The binder covered a mostly helical surface of a YlbF family regulator. Two stretches of the target, one near its N terminus and one much later in the chain, formed a face of leucines and isoleucines bordered by polar and charged side chains.

Target sequence: MIVTEHLFAIEDQTECLISALLESDAVQNYKETKKAMYASAEVAQLQKAFLEAKSAFERVEAYGIHAPDFREKQRALRKAKRALDLNEIVANYRFAETNVQTLLDTIGLKIAQLISEDIKVDAGNPFFERGKKHSGCGGSCHAS

The starting design was a 63-residue minibinder with three helices: MSEEEKLEEKIAETLEKLIELASGSKKKTAIRILAMLFRFLSKYGSPSYSDRYRKLIKEFENQ

In silico complex, binder last:
């Protein structure tokens, strides 16, 4: 049936999109920063200190302000969290993760619109962009 | 033109072609596309990203 060939074409094009994503700076930077984070002994020590402070605070949290050392444990947790978050390797990973997440969210939204969209093609209209032929911009008008 | 701008154009072009091919497709086809994307990219994501993937699939299955 022609439906089977259409499905294969859709799946093939989806693989093309995945390949383009893999080659993107966003995904490559995510892979590199993730690798750097998990290879860092400094980050591992900061993560351990954070998890220990979190566990210590959770044990007193149920008792609230009446618990001995509640404010001390809370302050220690905030300090450990801040030290981890301010680490350059962790910060690089978080920026890279956010970039990939934003890219995937944008793509996912456009695909989800296929399910509920009638013929409202106005947002990001490819016909409008395709219909414009520039002469003086050197191609950058199409890139934006 | 920077190399970053060329890569962004490639992603946009491949996505636009996919949307054209899949236009008017059944809900199950869109779910399959989303599953292919998220299954592939989940190995690069964080735990919060994996939870988003699970929520999206569950939401579509319940409709």

All structures and effects described here came from computational prediction, and none was confirmed by experiment. Each design was made from, and compared with, the best one so far, called the reference. Substitutions always refer to the binder.

## Design 1: T14E/I33T

The binder's Thr14 hydrogen-bonded to the backbone of target Gln13 and packed against target Cys16 and Leu17, while its Ile33 lay against target Ile10 and Ile111. With T14E/I33T, predicted binding was far weaker, and the complex could not be placed with confidence. Crowding a charge into the first site or losing hydrophobic surface at the second could each have been responsible.

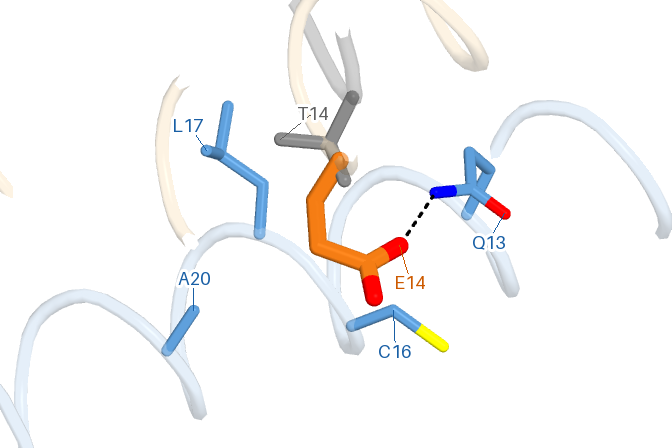
T14E beside target Gln13, Cys16, Leu17 and Ala20, with the old side chain in gray, the new one in orange and target residues in blue. Throughout, dashed lines are the polar contacts of just the one model drawn; some don't hold up in repeat predictions, and the text doesn't count them.

## Design 2: L41A

In helix 2, the binder's Leu41 rested on target Leu104. L41A gave a better predicted binder and became the reference. The alanine only grazed Leu104, but binder Tyr49 gained contact with target Gln101. The smaller side chain may have let its neighbors settle closer to the target.

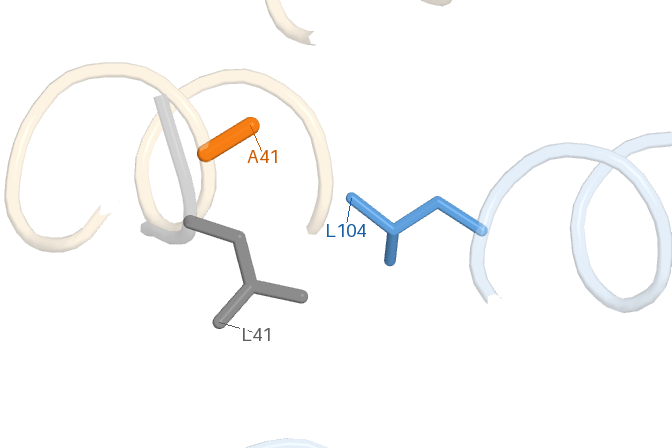
L41A near target Leu104, with the old binder laid onto the new pose.

## Design 3: E20K/Y49E

Binder Glu20 had no persistent target contact, whereas Tyr49 in helix 3 touched target Tyr30, Val100, Gln101 and Leu104. Predicted binding was stronger with E20K/Y49E, and both substitutions were carried forward. Lys20 also stayed clear of the target. Glu49 kept only Gln101 and Leu104 and sat near the like-charged target Asp105, so the contacts did not explain the gain.

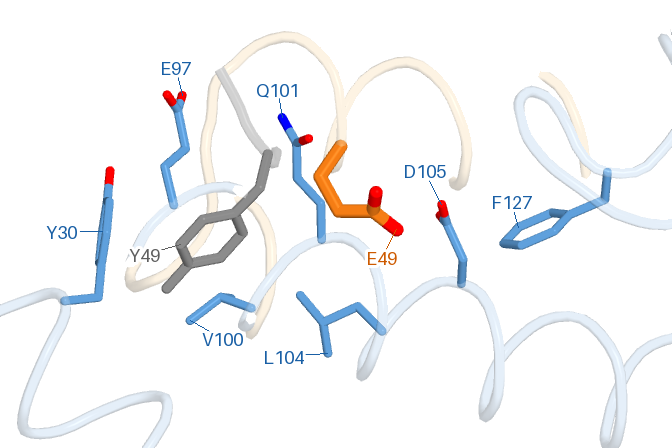
Y49E among target Tyr30, Val100, Gln101, Leu104 and Asp105.

## Design 4: Y44N/G45V

At the end of helix 2, binder Tyr44 packed against target Leu22, Val27 and Lys31, and Gly45 brushed target Tyr30, Val100 and Leu104. Y44N/G45V left predicted binding about the same, and the reference stood. Asn44 hydrogen-bonded to Lys31 but gave up the other packing, while Val45 settled onto Val100 and Leu104. A loss at one site may have offset a gain at the other.

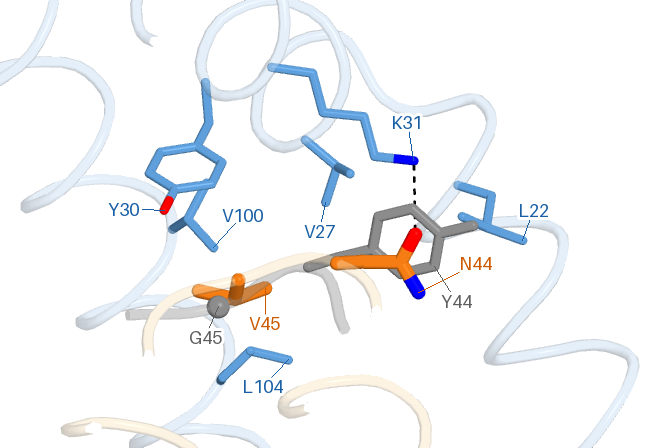
Y44N/G45V with target Leu22, Val27, Tyr30, Lys31, Val100 and Leu104.

## Design 5: L34Y/F40Y

Binder Leu34 touched target Ile111, and Phe40 lay in a hydrophobic patch of target Ile18, Leu21, Leu22, Val27 and Leu104. L34Y/F40Y was a poorer predicted binder. Tyr34 added hydrogen bonds to the backbone of target Gly108 and Ala112, but binder Tyr53 lost its own bond to Gly108, and Tyr40 lost Val27 and Leu104. The patch may have been ill suited to a hydroxyl, though the two effects could not be separated.

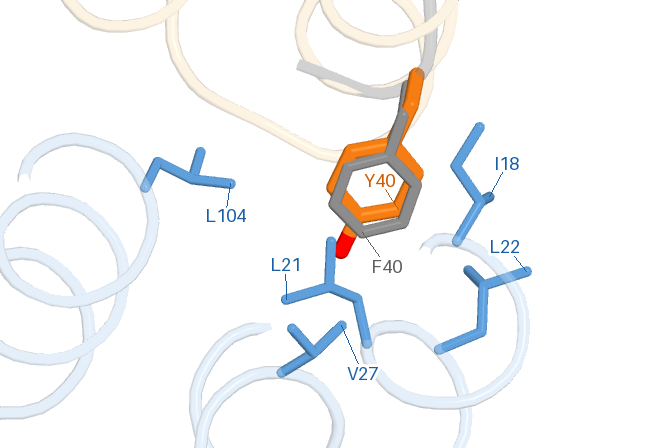
F40Y against target Ile18, Leu21, Leu22, Val27 and Leu104.

## Design 6: E4V/E8K/I19V/R52E

Binder Glu4 and Glu8 made no lasting contacts, Ile19 packed against target Lys110, and Arg52 formed a salt bridge with target Asp105. E4V/E8K/I19V/R52E made predicted binding far weaker. Val4 and Lys8 remained uninvolved, Val19 merely skimmed target Leu114, and Glu52 had no stable partner. Reversing the charge opposite Asp105 was a plausible cause, perhaps compounded by the shorter side chain at 19.

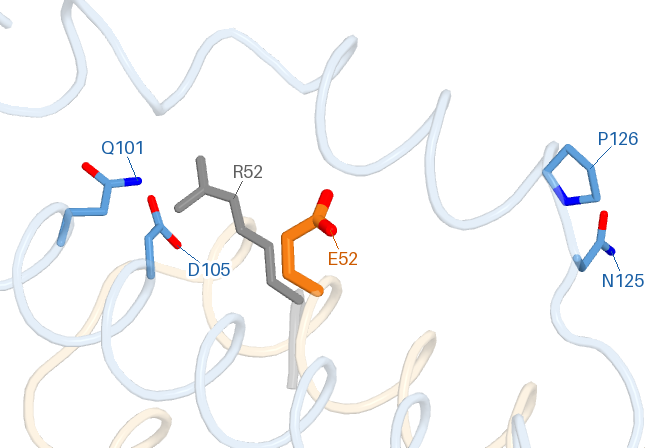
R52E near target Gln101, Asp105, Asn125 and Pro126.

## Design 7: L21E

Late in helix 1, binder Leu21 packed against target Gln13 and made a backbone hydrogen bond with target His6. L21E alone produced a far poorer predicted binder. The glutamate held neither contact, and the pose shifted, breaking the salt bridge between binder Lys10 and target Glu23. The leucine probably helped seat this helix in a way that a charged, water-seeking side chain could not.

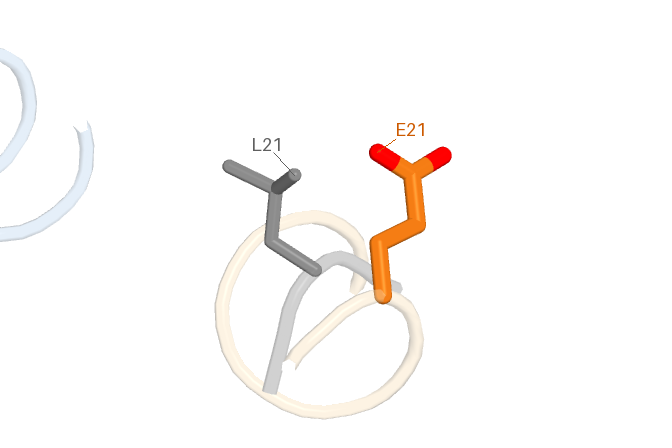
L21E, with the old binder laid onto the new pose and no target residue close enough to draw.

## Design 8: L15S/K17Q

Binder Leu15 nestled among target Leu17, Ile107 and Lys110, and Lys17 leaned on target Gln13. Predicted binding became far weaker with L15S/K17Q, and no reliable pose emerged. The serine was the likelier culprit, since a small polar group would leave a hydrophobic site unfilled, but it was not tested alone.

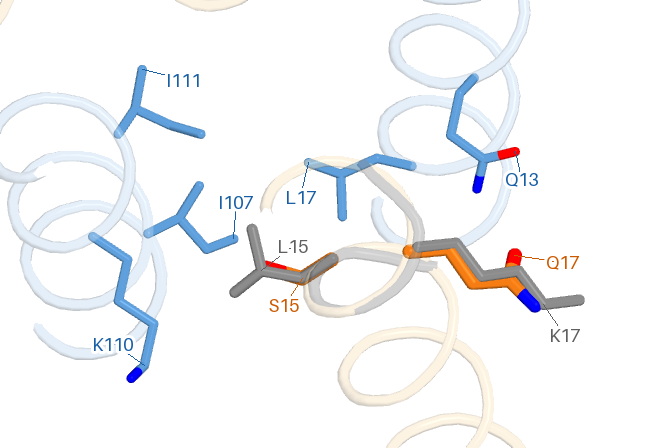
L15S/K17Q near target Gln13, Leu17, Ile107 and Lys110, with the variant laid onto the earlier design's pose.

## Design 9: E8Y/I11A/T14N/E59L

Binder Ile11 packed against target Ala20, Leu21 and Leu103, and Thr14 against target Cys16 and Leu17, with its bond to Gln13. Glu8 and Glu59 had no regular partners. E8Y/I11A/T14N/E59L was a far poorer predicted binder, without a trustworthy pose. Shrinking Ile11 and altering Thr14 probably undermined neighboring turns of helix 1 at once.

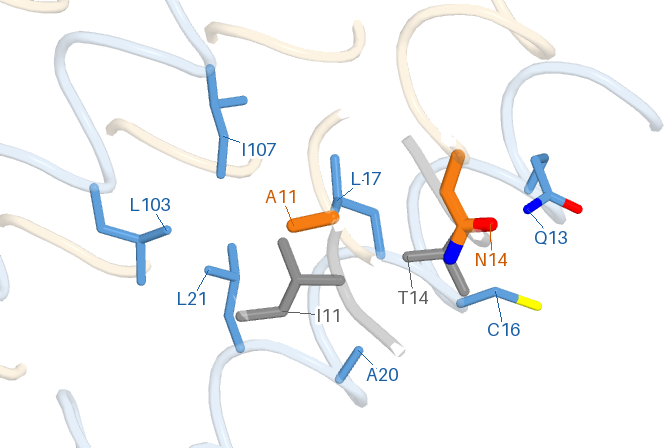
I11A/T14N near target Gln13, Cys16, Leu17, Ala20, Leu21 and Leu103, with the variant laid onto the earlier design's pose.

## Design 10: L21I/F60E

L21I/F60E changed binder Leu21, which met target His6 and Gln13, and Phe60, which covered target Ala112 and Ile115. Predicted binding was weaker. Ile21 preserved the leucine's contacts and added target Ile10, whereas Glu60 lost Ala112. That pattern pointed tentatively to the charge placed on a nonpolar surface at 60.

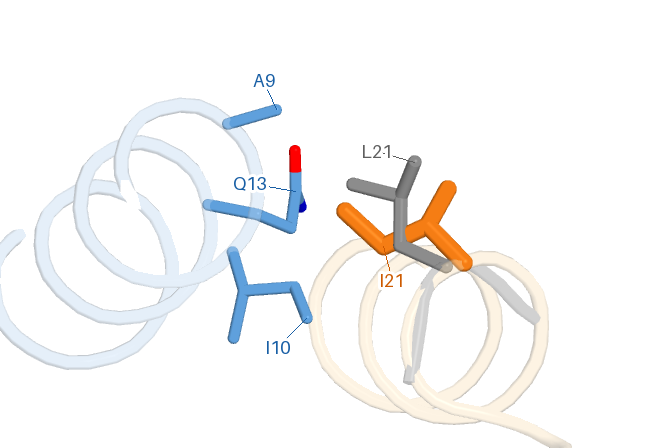
L21I beside target Ala9, Ile10 and Gln13.

## Design 11: R32Y/F40M/Y44F/R52T

Binder Arg32 and Arg52 formed salt bridges with target Glu11 and Asp105, respectively, while Phe40 and Tyr44 shared the patch around target Leu22 and Val27. With R32Y/F40M/Y44F/R52T, predicted binding was far weaker and the pose was uncertain. Removing both positive charges may have cost the most, although the reshaped aromatic pair could also have contributed.

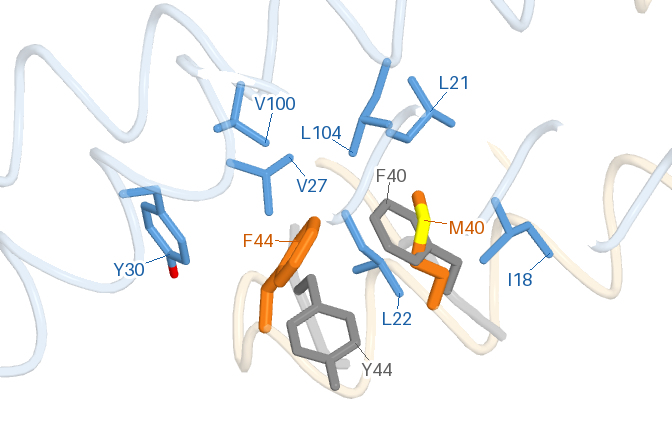
Y44F/F40M with target Ile18, Leu21, Leu22, Val27, Tyr30 and Leu104.

## Design 12: L15F/R52Y

Binder Leu15 touched target Leu17, Ile107 and Lys110, and Arg52 paired with target Asp105. L15F/R52Y yielded a poorer predicted binder. Phe15 additionally reached target Ile111, and Tyr52 packed on target Gly108 and hydrogen-bonded to the backbone of target Leu109. However, the salt bridge disappeared, and binder Leu18 and Ile19 lost contact with target Thr14 and Lys110, respectively. The new contacts apparently did not repay those losses.

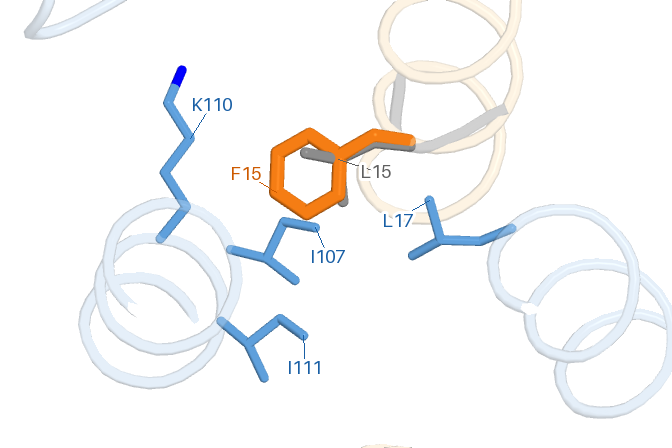
L15F among target Leu17, Ile107, Lys110 and Ile111.

## Design 13: L7Y/E8Y/M36F/S46F

Binder Leu7 and Glu8 had no consistent contacts in the reference. Met36 lay along target Glu11, Thr14 and Glu15, and the loop residue Ser46 touched target Glu97. L7Y/E8Y/M36F/S46F led to weaker predicted binding. Every new ring found target surface, with Phe46 spanning Tyr30, Glu97, Val100, Gln101 and Leu104. Yet the pose moved, and binder Lys10 lost its salt bridge and Thr14 its hydrogen bond. The added bulk may have levered the binder out of its earlier fit.

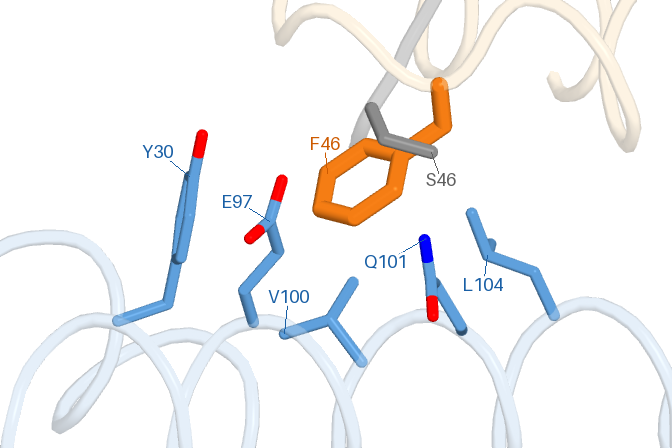
S46F with target Tyr30, Glu97, Val100, Gln101 and Leu104.

## Design 14: L18I/L34E/L37F/A41Y

Binder Leu18 packed against target Gln13 and Thr14, and Leu34 against target Ile111. Leu37 lightly touched the target's hydrophobic face around Leu17 and Ile107, as Ala41 did at Leu104. L18I/L34E/L37F/A41Y was a far poorer predicted binder and had no dependable pose. A charge beside Ile111 and large rings in the middle of the interface were both plausible causes, the latter consistent with the earlier benefit of trimming position 41.

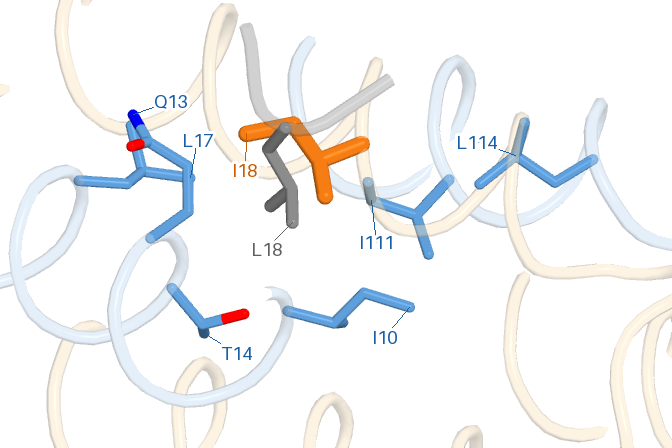
L18I near target Ile10, Gln13, Thr14, Leu17 and Ile111, with the variant laid onto the earlier design's pose.

## Design 15: L7M/I33T

Binder Leu7 lacked a stable contact, while Ile33 bridged target Ile10 and Ile111. Predicted binding was far weaker for L7M/I33T, with no credible placement on the target. Because Design 1 shared I33T and fared similarly, suspicion fell on the threonine, which is smaller and more polar than isoleucine. Neither design isolated it.

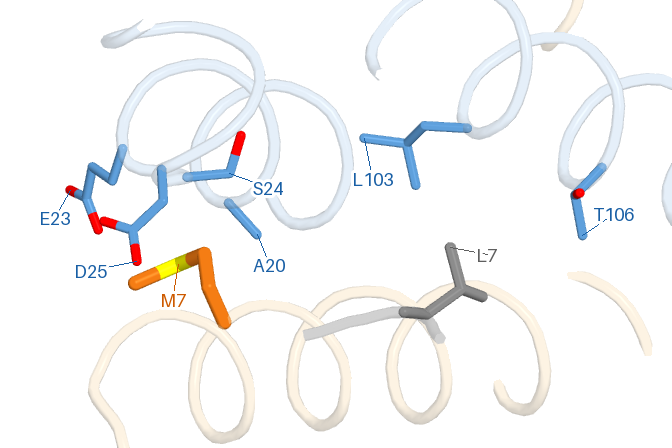
L7M near target Ala20, Glu23, Ser24, Asp25 and Leu103, with the variant laid onto the earlier design's pose.

## Design 16: T29L

Early in helix 2, binder Thr29 sat against target Ile10. T29L by itself made a far poorer predicted binder, for which no pose could be trusted. Although leucine is chemically a natural partner for isoleucine, the site probably lacked room for the longer side chain.

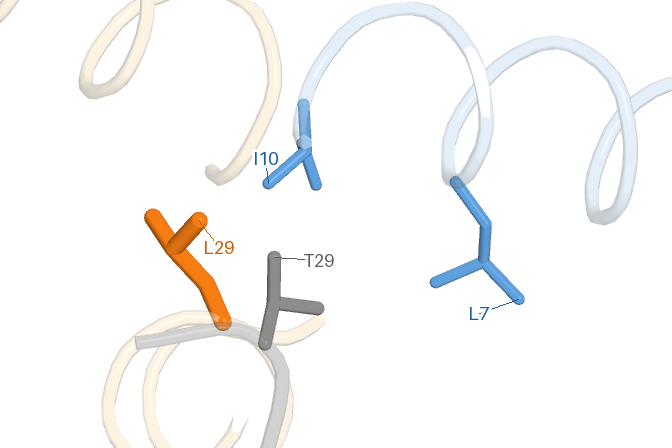
T29L beside target Leu7 and Ile10.

## Design 17: K26S/I31V/G45V/F60V

Binder Lys26, in a loop, had no lasting contact, and Ile31 just reached target Ile115. Gly45 brushed target Tyr30, Val100 and Leu104, and Phe60 covered target Ala112 and Ile115. K26S/I31V/G45V/F60V gave stronger predicted binding and became the reference.

Ser26 grazed Ile115, and Val31 lost contact. Val45 packed on Val100 and Leu104 and made a backbone hydrogen bond with Tyr30, while Val60 kept the phenylalanine's partners. Binder Leu34 and Leu56 also gained target Gly108, and Gln63 gained Ile115. Filling space at 45 while reducing bulk at 60 may have allowed a closer fit, but no single substitution could be credited.

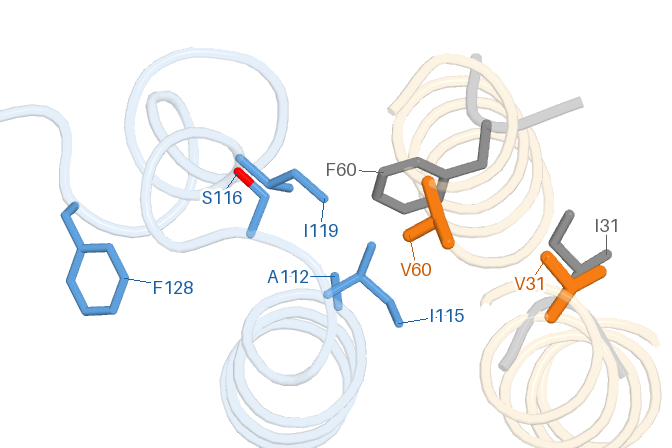
F60V/I31V near target Ala112, Ile115, Ser116, Ile119 and Phe128.

## Design 18: I19L/L56I

Binder Ile19 touched target Lys110, and Leu56 lay over target Gly108 and Ala112. Predicted binding was essentially unchanged by I19L/L56I, so the reference was kept. Leu19 added target Ile111 and Leu114, but Ile56 lost Ala112 and binder Leu18 lost Ile111. These swaps between isomers seemed to redistribute the packing without improving it.

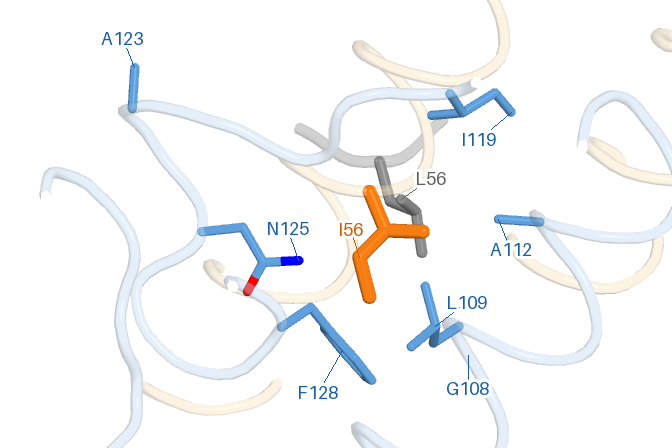
L56I near target Gly108, Leu109, Ala112 and Ile119.

## Design 19: L15I

In the reference, binder Leu15 packed against target Leu17 and Ile107. L15I was about as good a predicted binder and was not carried forward. Ile15 held the same partners, with some rearrangement elsewhere along helix 1, suggesting that the site accepted either aliphatic shape at this size.

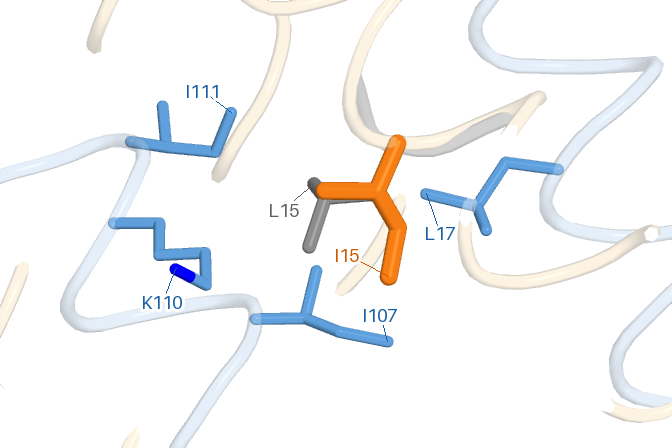
L15I with target Leu17, Ile107, Lys110 and Ile111.

## The final design and the target's preferences

The best design overall was Design 17, which carried E20K/K26S/I31V/L41A/G45V/Y49E/F60V relative to the start. It was a far better predicted binder than the starting design, with a confidently modelled interface.

Final sequence: MSEEEKLEEKIAETLEKLIKLASGSSKKTAVRILAMLFRFASKYVSPSESDRYRKLIKEVENQ

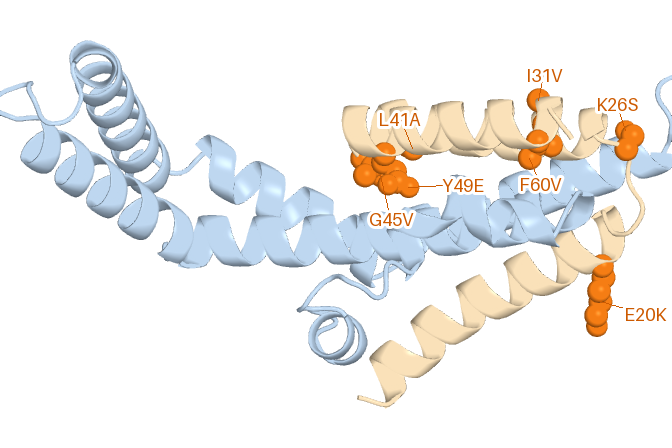
The final complex, with the target in pale blue, the binder in pale orange and side chains that differ from the start as orange spheres.

The predictions favored a closely fitted hydrophobic center. On the binder, this meant aliphatic side chains at 11, 15, 18, 33 and 34, against target residues such as Ile10, Leu17, Leu103, Ile107 and Ile111, and phenylalanine at 40 against target Ile18, Leu21, Leu22 and Leu104. Leucine or isoleucine served equally at 15. Single substitutions gave the clearest evidence, favoring leucine over glutamate at 21, threonine over leucine at 29 and alanine over leucine at 41. Valines at 45 and 60 suited the nonpolar patches at either end, though they entered the reference only as part of a group.

Around that center, the favored designs kept binder Thr14 bonded to target Gln13, and the salt bridges from binder Lys10, Arg32 and Arg52 to target Glu23, Glu11 and Asp105. Every replacement of Arg52 accompanied weaker predicted binding, always alongside other substitutions. The predictions argued against polar or charged groups at the hydrophobic positions, against removing those salt bridges, and against extra bulk in snug sites, even when larger side chains made new contacts.